The target is ADP-ribosylation factor-like protein 14 from Dipodomys, and the binder is a 65-residue minibinder.

Target sequence: MGQLSCRNRNVKQVHVLLLGLDWAGKSTVLYKLKHAQDFTTLPTIGFNVEMIEVEDGPPITVWDIGGQEKMRPTWSLHCEEADGLVYVVDSTDQRRLKDSCKEFKHILSNKHLKNVPVLILANKQDAPGALNAEDITRMFKVHKLCSSRSWYVQPCCALTGKGLAEASAKLTSFLKSHRKTRDTLAFFKQK

Starting binder, the first working design: GEIERELMRLATKMDVPAHTYRILAVLYEGADGDERDEIARHMRDSVDDYGDLAEAYDAAERRRQ

Predicted starting complex, target first:
Amino acid sequence: MGQLSCRNRNVKQVHVLLLGLDWAGKSTVLYKLKHAQDFTTLPTIGFNVEMIEVEDGPPITVWDIGGQEKMRPTWSLHCEEADGLVYVVDSTDQRRLKDSCKEFKHILSNKHLKNVPVLILANKQDAPGALNAEDITRMFKVHKLCSSRSWYVQPCCALTGKGLAEASAKLTSFLKSHRKTRDTLAFFKQK
Amino acid sequence: GEIERELMRLATKMDVPAHTYRILAVLYEGADGDERDEIARHMRDSVDDYGDLAEAYDAAERRRQ
Repeated sequence: MGQLSCRNRNVKQVHVLLLGLDWAGKSTVLYKLKHAQDFTTLPTIGFNVEMIEVEDGPPITVWDIGGQEKMRPTWSLHCEEADGLVYVVDSTDQRRLKDSCKEFKHILSNKHLKNVPVLILANKQDAPGALNAEDITRMFKVHKLCSSRSWYVQPCCALTGKGLAEASAKLTSFLKSHRKTRDTLAFFKQK
Repeated sequence: GEIERELMRLATKMDVPAHTYRILAVLYEGADGDERDEIARHMRDSVDDYGDLAEAYDAAERRRQ
């Protein structure tokens, strides 16, 4: 009786939040990173979850959380379990970039995300007028907001896939380092 | 090896319905009428999905032995 258990599952699961304003390219990023195993989208509910295979690591669940008002009560629950944050930015829309920066600051104010690594995808780099990664870093004040954690601003074009392999590798690296720091139980499995 | 990777994949897949259920429970509190009933149906589906994956995980674990 006591031998039946998911307790034999000692490996902590890896959760990544995928956030950003609508139209920044979140769905395209998910599609390009993984030819998806469809975990069901719930169209009337407004969130999506995908399982992504990454190089040299365990599978990652990625939570694409809607920015709609009705979804806001769920954000703290997602933040409690997050091991990484990917924030997608439309580099071409300077008006929406200001709104995106405000949302980014708000998200990072959550205490559960204090030490969580952050990958910013500066998307749509192929378009005229796109701000480069250095500009995005300055506008979002990433050096100050992310001083206590690992972070990177990856230029990309989700439509063509440029920059996404580099993004995936960087994310995997951050998740490995973060897990070792946070989860002391994992060292028993590595011996 | 191969069975260890399969166990990890199944455990990761189980995380999806488990977390989905918790999200739906929060949304259920804020919903009423038909929307609440729809959320409840999805919550039940999540429980069933979790159970199916747990059974698959247990079967894979027995094969490891």

Every structure, contact and outcome described here is a model's prediction; none has been measured in an experiment.

## Design 1: I23V/I39N

Two changes are made to the binder. Ile23, in helix 1, packs against the target's Phe47, Thr74, Leu77 and His78. Ile39, in helix 2, makes only slight contact with the target's Ile45. Per the model, I23V/I39N probably lowers affinity for the target by a large margin, so the working design is unchanged. The model gives no trustworthy placement for this variant, so there are no new contacts to read. A likely reason is lost greasy surface: valine is smaller than isoleucine, and asparagine is polar.

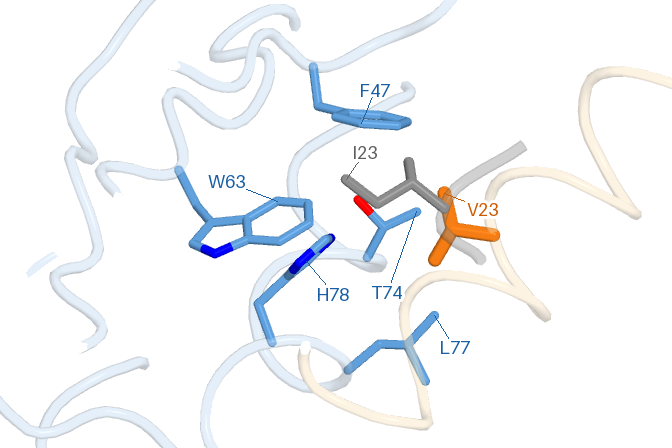
Close-up of I23V, with the old side chain in gray, the new one in orange and the target's Phe47, Trp63, Thr74, Leu77 and His78 in blue. These views use one predicted model apiece and draw its polar contacts as dashes; the text goes by what most predictions agree on, which may be fewer bonds.

## Design 2: A11G/K13F

Both changes fall in helix 1. Ala11 just grazes the target's Gln13, while Lys13 lies against the target's Met51. Against the target, the A11G/K13F variant is predicted to perform far worse than the working design, which stays in place. Again the model cannot settle on a binding pose. Glycine tends to loosen a helix, and phenylalanine gives up lysine's positive charge; either could contribute, and the pair cannot be separated.

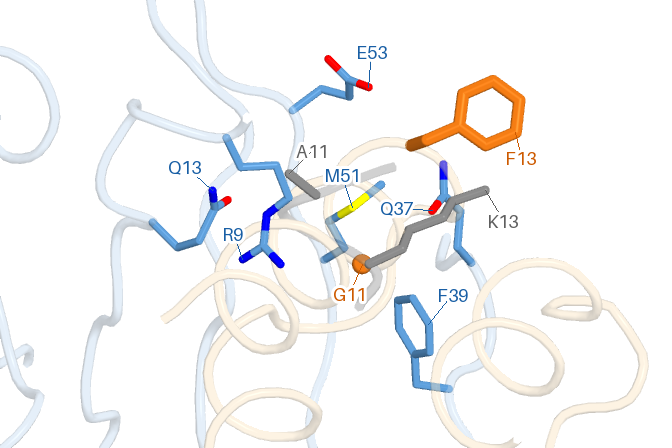
K13F and A11G laid onto the earlier design's pose, near the target's Arg9, Gln13, Gln37, Phe39, Met51 and Glu53.

## Design 3: R9K/I23S/L27K/I39T

Three of these four changes are in helix 1. The binder's Arg9 forms a salt bridge with the target's Glu53, Ile23 packs on Phe47, Thr74, Leu77 and His78, and Leu27 packs on Met71 and Thr74. In helix 2, Ile39 lightly touches Ile45. With R9K/I23S/L27K/I39T, the predicted affinity of the binder for the target falls sharply, and nothing is carried forward. No reliable pose emerges. R9K keeps the positive charge, so the likelier trouble is the polar or charged side chains replacing three hydrophobic ones.

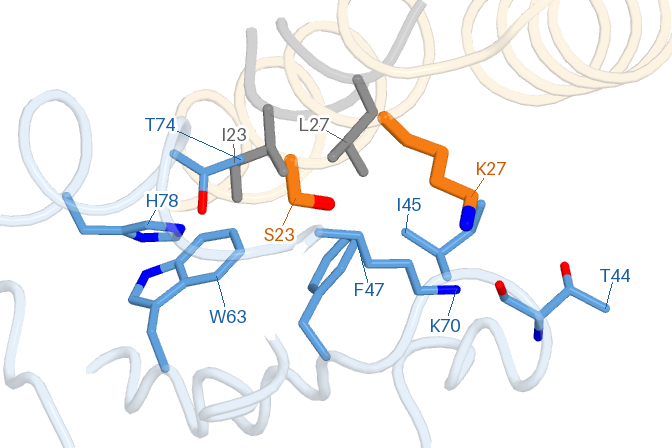
I23S and L27K laid onto the earlier design's pose, near the target's Thr44, Ile45, Phe47, Trp63, Lys70, Thr74 and His78.

## Design 4: I23L/E61D

Ile23 is changed again, this time to another hydrophobic residue, with the same four target neighbors at stake. Glu61, in helix 2, has no lasting contact with the target, and E61D keeps its negative charge. Seemingly, the I23L/E61D variant's predicted affinity for the target is much lower than that of the working design, which therefore stands. The binder's position cannot be predicted with confidence. Leucine is as large and greasy as isoleucine but branches differently, so side-chain shape at position 23 may matter, though E61D is not ruled out.

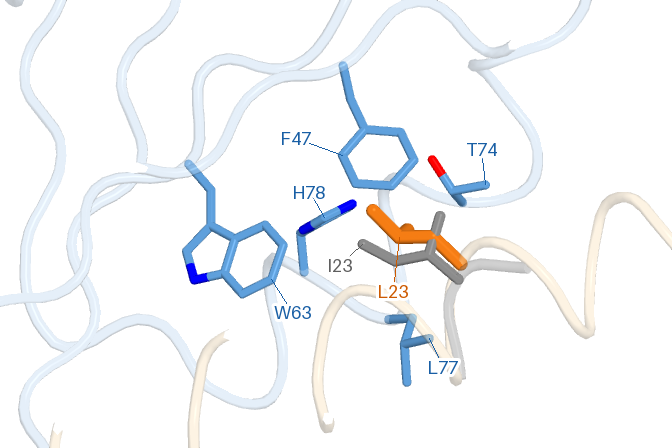
I23L laid onto the earlier design's pose, near the target's Phe47, Trp63, Thr74, Leu77 and His78.

## Design 5: M8W/R9E/Y57F/E61K

In helix 1, Met8 packs on the target's Val11 and Pro58, and Arg9 pairs with Glu53. In helix 2, Tyr57 brushes the target's Asn8 and Glu61 is free of the target. Per the model, M8W/R9E/Y57F/E61K probably lowers affinity for the target, and by a lot; the working design is kept. The variant has no dependable pose. The clearest suspect is R9E, which would set a negative charge near the target's negative Glu53, but the other three changes are not cleared.

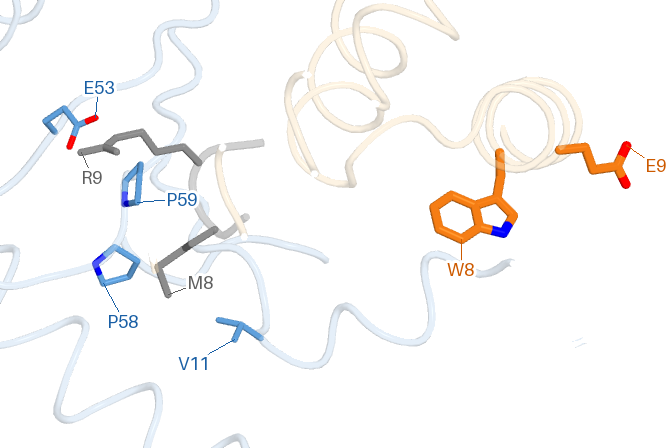
M8W and R9E laid onto the earlier design's pose, near the target's Val11, Glu53, Pro58 and Pro59.

## Design 6: T20I/E38R

Thr20, in helix 1, packs on the target's Phe47. Glu38, in helix 2, hydrogen-bonds to the target's Thr44 and packs against it. Against the target, the T20I/E38R variant is predicted to perform far worse than the working design, so neither change is kept. No credible pose is found. T20I adds bulk and E38R swaps a negative side chain for a longer, positive one; either might disturb the fit.

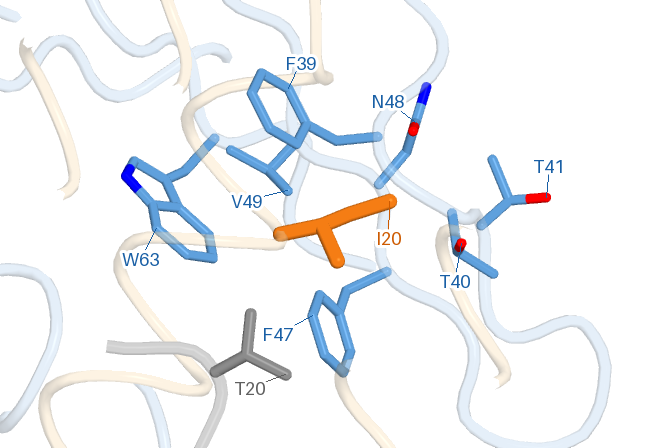
T20I laid onto the earlier design's pose, near the target's Phe39, Thr40, Thr41, Phe47, Asn48, Val49 and Trp63.

## Design 7: R5Q/M8W/D15G/E55V

Three changes are in helix 1: Arg5 has no steady target contact, Met8 packs on the target's Val11 and Pro58, and Asp15 packs on Gln13 and His15 with a hydrogen bond to His15. In helix 2, Glu55 does not touch the target. With R5Q/M8W/D15G/E55V, the predicted affinity of the binder for the target rises, and all four changes enter the working design. Gln5 now hydrogen-bonds to the backbone of the target's Gly57, and Trp8 packs on Gly57, Pro58 and Phe188. Gly15 merely grazes Gln13, and Val55 remains without contact. The broad aromatic ring of tryptophan plausibly suits this nonpolar patch, which also suggests that M8W was not what spoiled design 5.

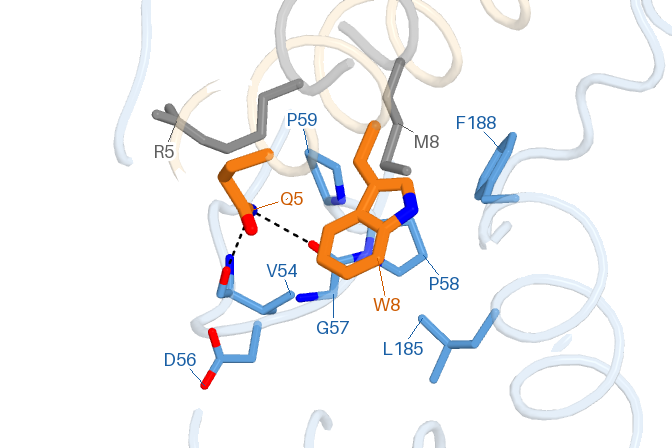
M8W and R5Q, near the target's Val54, Asp56, Gly57, Pro58, Pro59, Leu185 and Phe188.

## Design 8: A11M/V16P/Y21K/E35L

In helix 1, Ala11 packs on the target's Val11, Val16 packs on Phe39, Val49 and Trp63, and Tyr21 has no firm contact. Glu35, in helix 2, lightly meets the target's Lys70. Seemingly, the A11M/V16P/Y21K/E35L variant's predicted affinity for the target is far lower than that of the working design, which is retained. Its pose is unresolved. Proline commonly disrupts a helix, so V16P is a strong suspect among the four.

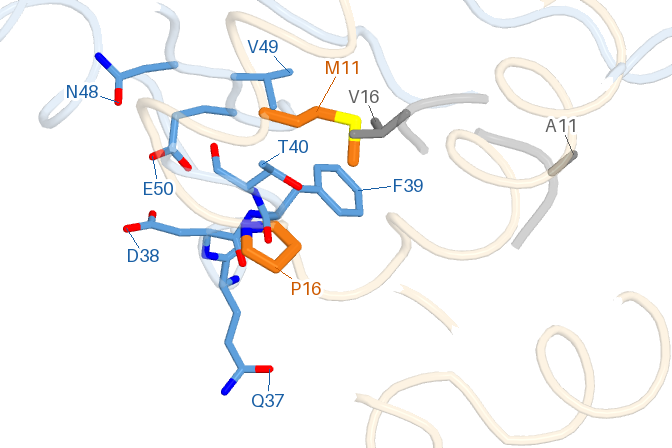
V16P and A11M laid onto the earlier design's pose, near the target's Gln37, Asp38, Phe39, Thr40, Asn48, Val49 and Glu50.

## Design 9: R9L/A54G

The binder's Arg9, in helix 1, packs on the target's Met51 and forms a salt bridge with Glu53. Ala54, in helix 2, slightly touches the target's Arg9. Per the model, R9L/A54G probably lowers affinity for the target, and the working design remains. Here a pose is available, though shifted. Leu9 packs on Pro59, and Gly54 touches nothing. Val16 trades Phe39 for Leu42 and Thr61, Glu35 gains a salt bridge with Lys70, and Thr20 and His42 lose their packing on Phe47 and Leu42. Uncharged leucine cannot pair with Glu53, which may account for part of the drop.

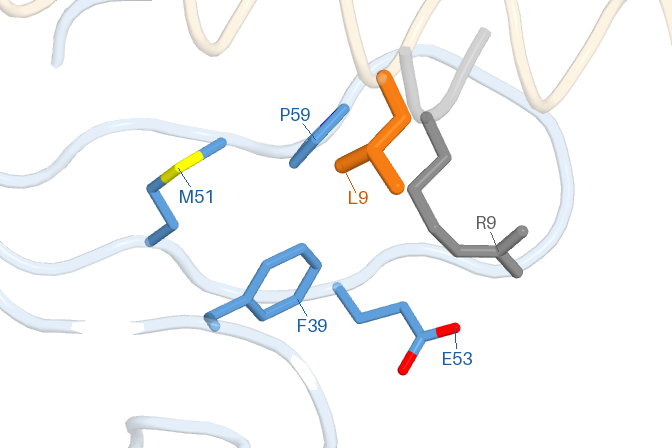
R9L, near the target's Phe39, Met51, Glu53 and Pro59.

## Design 10: H19F/G51D

His19, in helix 1, packs among the target's His15, Trp63, Leu77, His78 and Glu81, and hydrogen-bonds to His78. Gly51, in helix 2, has no steady contact. Against the target, the H19F/G51D variant is predicted to perform better than the working design, so both changes are carried forward. Phe19 keeps all five packing partners but loses the hydrogen bond. Asp51 still touches nothing, Tyr57 gains packing on the target's Arg9, and Ile23 loses Leu77. A nonpolar ring may suit this largely hydrophobic spot better than histidine, though G51D could also contribute.

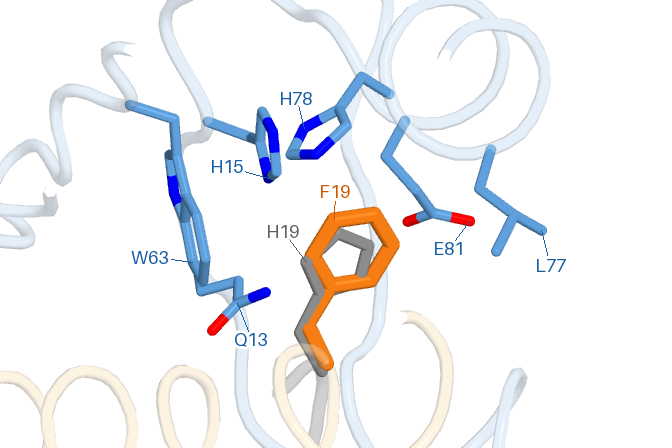
H19F, near the target's Gln13, His15, Trp63, Leu77, His78 and Glu81.

## Design 11: S46A/D49R

Both changes are in helix 2. Ser46 has no target contact, and Asp49 only skims the target's Thr40. With S46A/D49R, the predicted affinity of the binder for the target falls, and the working design is left alone. Ala46 is still contact-free, and Arg49 skims Thr40 just as aspartate did. The one recorded loss is Tyr57's packing on the target's Arg9. These contacts explain little of the result; the reversed charge at position 49 may play a part.

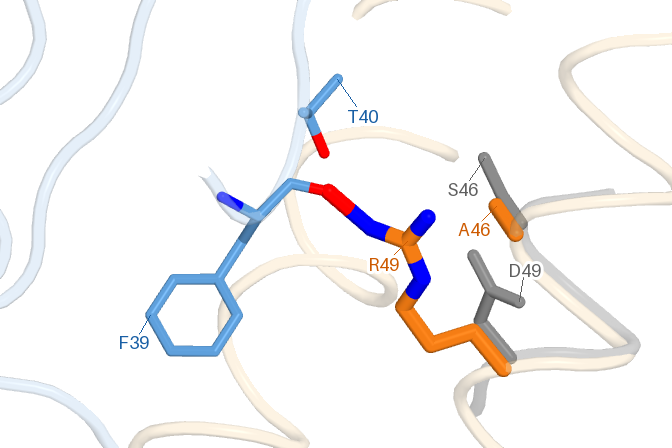
D49R and S46A, near the target's Phe39 and Thr40.

## Design 12: T20H/L24E

Both changes are in helix 1, where Thr20 packs on the target's Phe47 and Leu24 packs on Ile45. Seemingly, the T20H/L24E variant's predicted affinity for the target is much lower than that of the working design, which goes on unaltered. The model offers no pose it can stand behind. L24E puts a charge where a greasy side chain met isoleucine, a probable penalty, while T20H adds bulk at position 20, as T20I did.

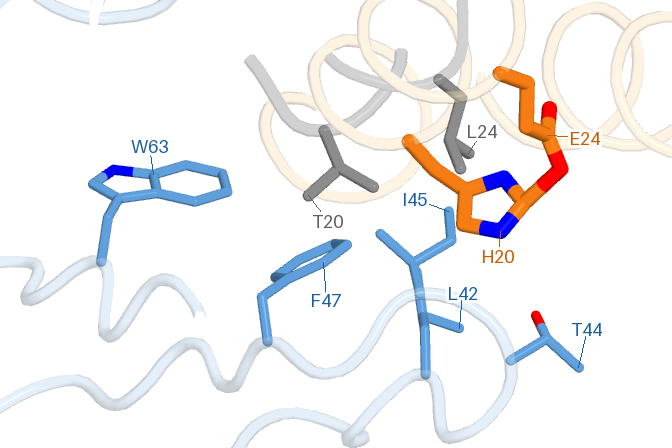
T20H and L24E, near the target's Leu42, Thr44, Ile45, Phe47 and Trp63.

## Design 13: R9A/M14T/L24Y/E38D

In helix 1, the binder's Arg9 now touches the target's Met51, Glu53 and Pro59 only lightly, Met14 packs on the target's Arg9, and Leu24 packs on Ile45. In helix 2, Glu38 hydrogen-bonds to Thr44. Per the model, R9A/M14T/L24Y/E38D probably lowers affinity for the target severely, and none of the four is adopted. No pose can be trusted. R9A and M14T both shorten side chains that reach the target, which may cost contact, but the changes cannot be untangled.

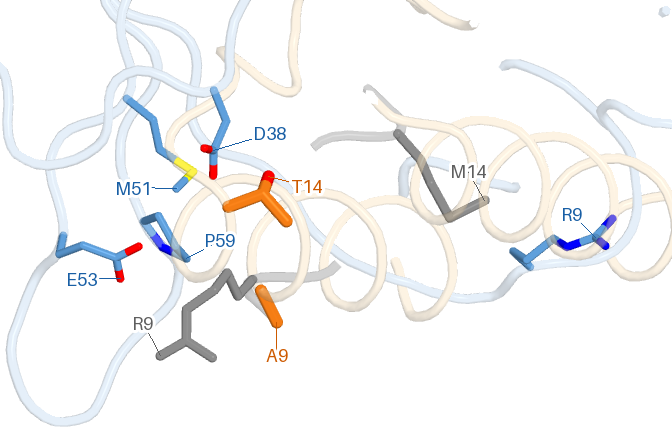
R9A and M14T laid onto the earlier design's pose, near the target's Arg9, Asp38, Met51, Glu53 and Pro59.

## Design 14: F19R/Y21F/L27S/I39Q

In helix 1, Phe19 packs on the target's His15, Trp63, Leu77, His78 and Glu81, Tyr21 brushes Gln3, and Leu27 packs on Met71 and Thr74. In helix 2, Ile39 has its slight contact with Ile45. Against the target, the F19R/Y21F/L27S/I39Q variant is predicted to perform far worse than the working design, which holds its place. The pose is too uncertain to interpret. Three hydrophobic side chains become charged or polar, which probably weakens packing.

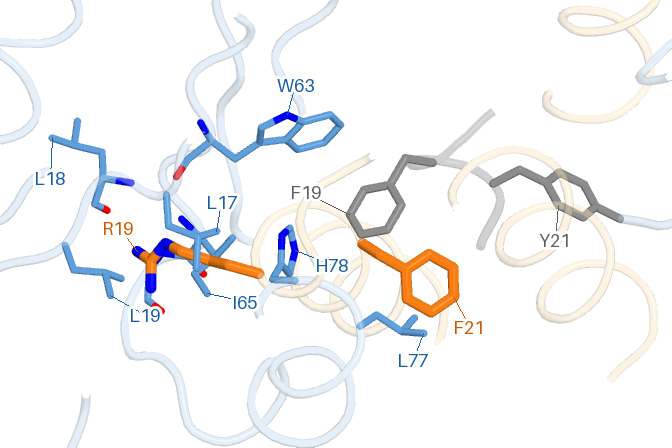
F19R and Y21F laid onto the earlier design's pose, near the target's Leu17, Leu18, Leu19, Trp63, Ile65, Gly66, Leu77 and His78.

## Design 15: P17A/A54D

Pro17, in helix 1, has no steady target contact, and Ala54, in helix 2, lightly touches the target's Arg9. With P17A/A54D, the predicted affinity of the binder for the target rises, and both changes join the working design. Asp54 forms a salt bridge with the target's Arg9, and Ala17 grazes Leu4. Elsewhere, Val16 gains packing on Thr61, and Glu35 gains a salt bridge with Lys70. The pairing of opposite charges at Asp54 is a plausible cause, though P17A is not tested alone.

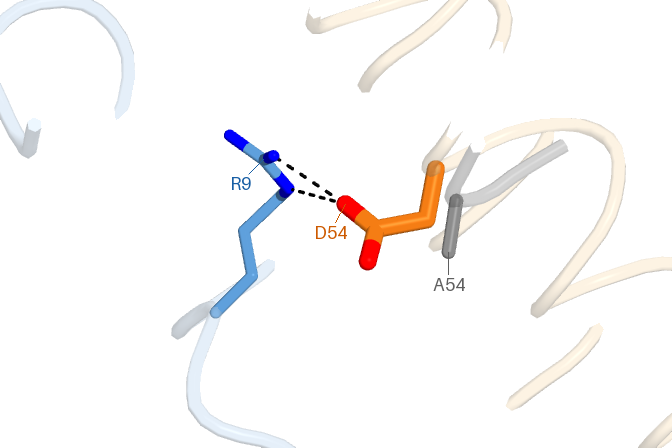
A54D, near the target's Arg9.

## The final design

The best design overall is the one from design 15, carrying R5Q, M8W, D15G, P17A, H19F, G51D, A54D and E55V. Its predicted affinity is far better than the starting binder's.

Final binder: GEIEQELWRLATKMGVAAFTYRILAVLYEGADGDERDEIARHMRDSVDDYDDLDVAYDAAERRRQ

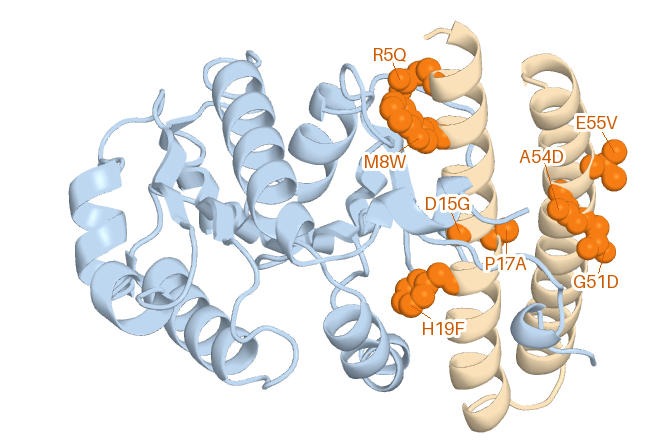
The whole final complex, with the target in pale blue, the binder in pale orange and the side chains that differ from the start as orange spheres.

## What this target wants from a binder

The predictions favor a hydrophobic face on helix 1. Ile23, Leu24 and Leu27 meet the target's Phe47, Ile45, Met71 and neighboring residues; every replacement tried there fared far worse, though always alongside other changes. Keep Val16 and avoid proline there. Thr20 is best left small, since both bulkier substitutes came with large losses. Aromatic side chains look favorable at position 8, against Pro58 and Phe188, and at position 19, beside Trp63 and Leu77.

Charge matters around this core. Keep the binder's Arg9 facing the target's Glu53: no replacement helped, although none was tested alone. On helix 2, acidic side chains suit the target's basic residues: in the final model Asp51 pairs with Arg7, Asp54 and Asp58 with Arg9, and Glu35 with Lys70. Glu38, which hydrogen-bonds to Thr44, is also best kept. Avoid polar substitutes for Ile39, whose contact is slight but whose three replacements all came in variants that fared far worse.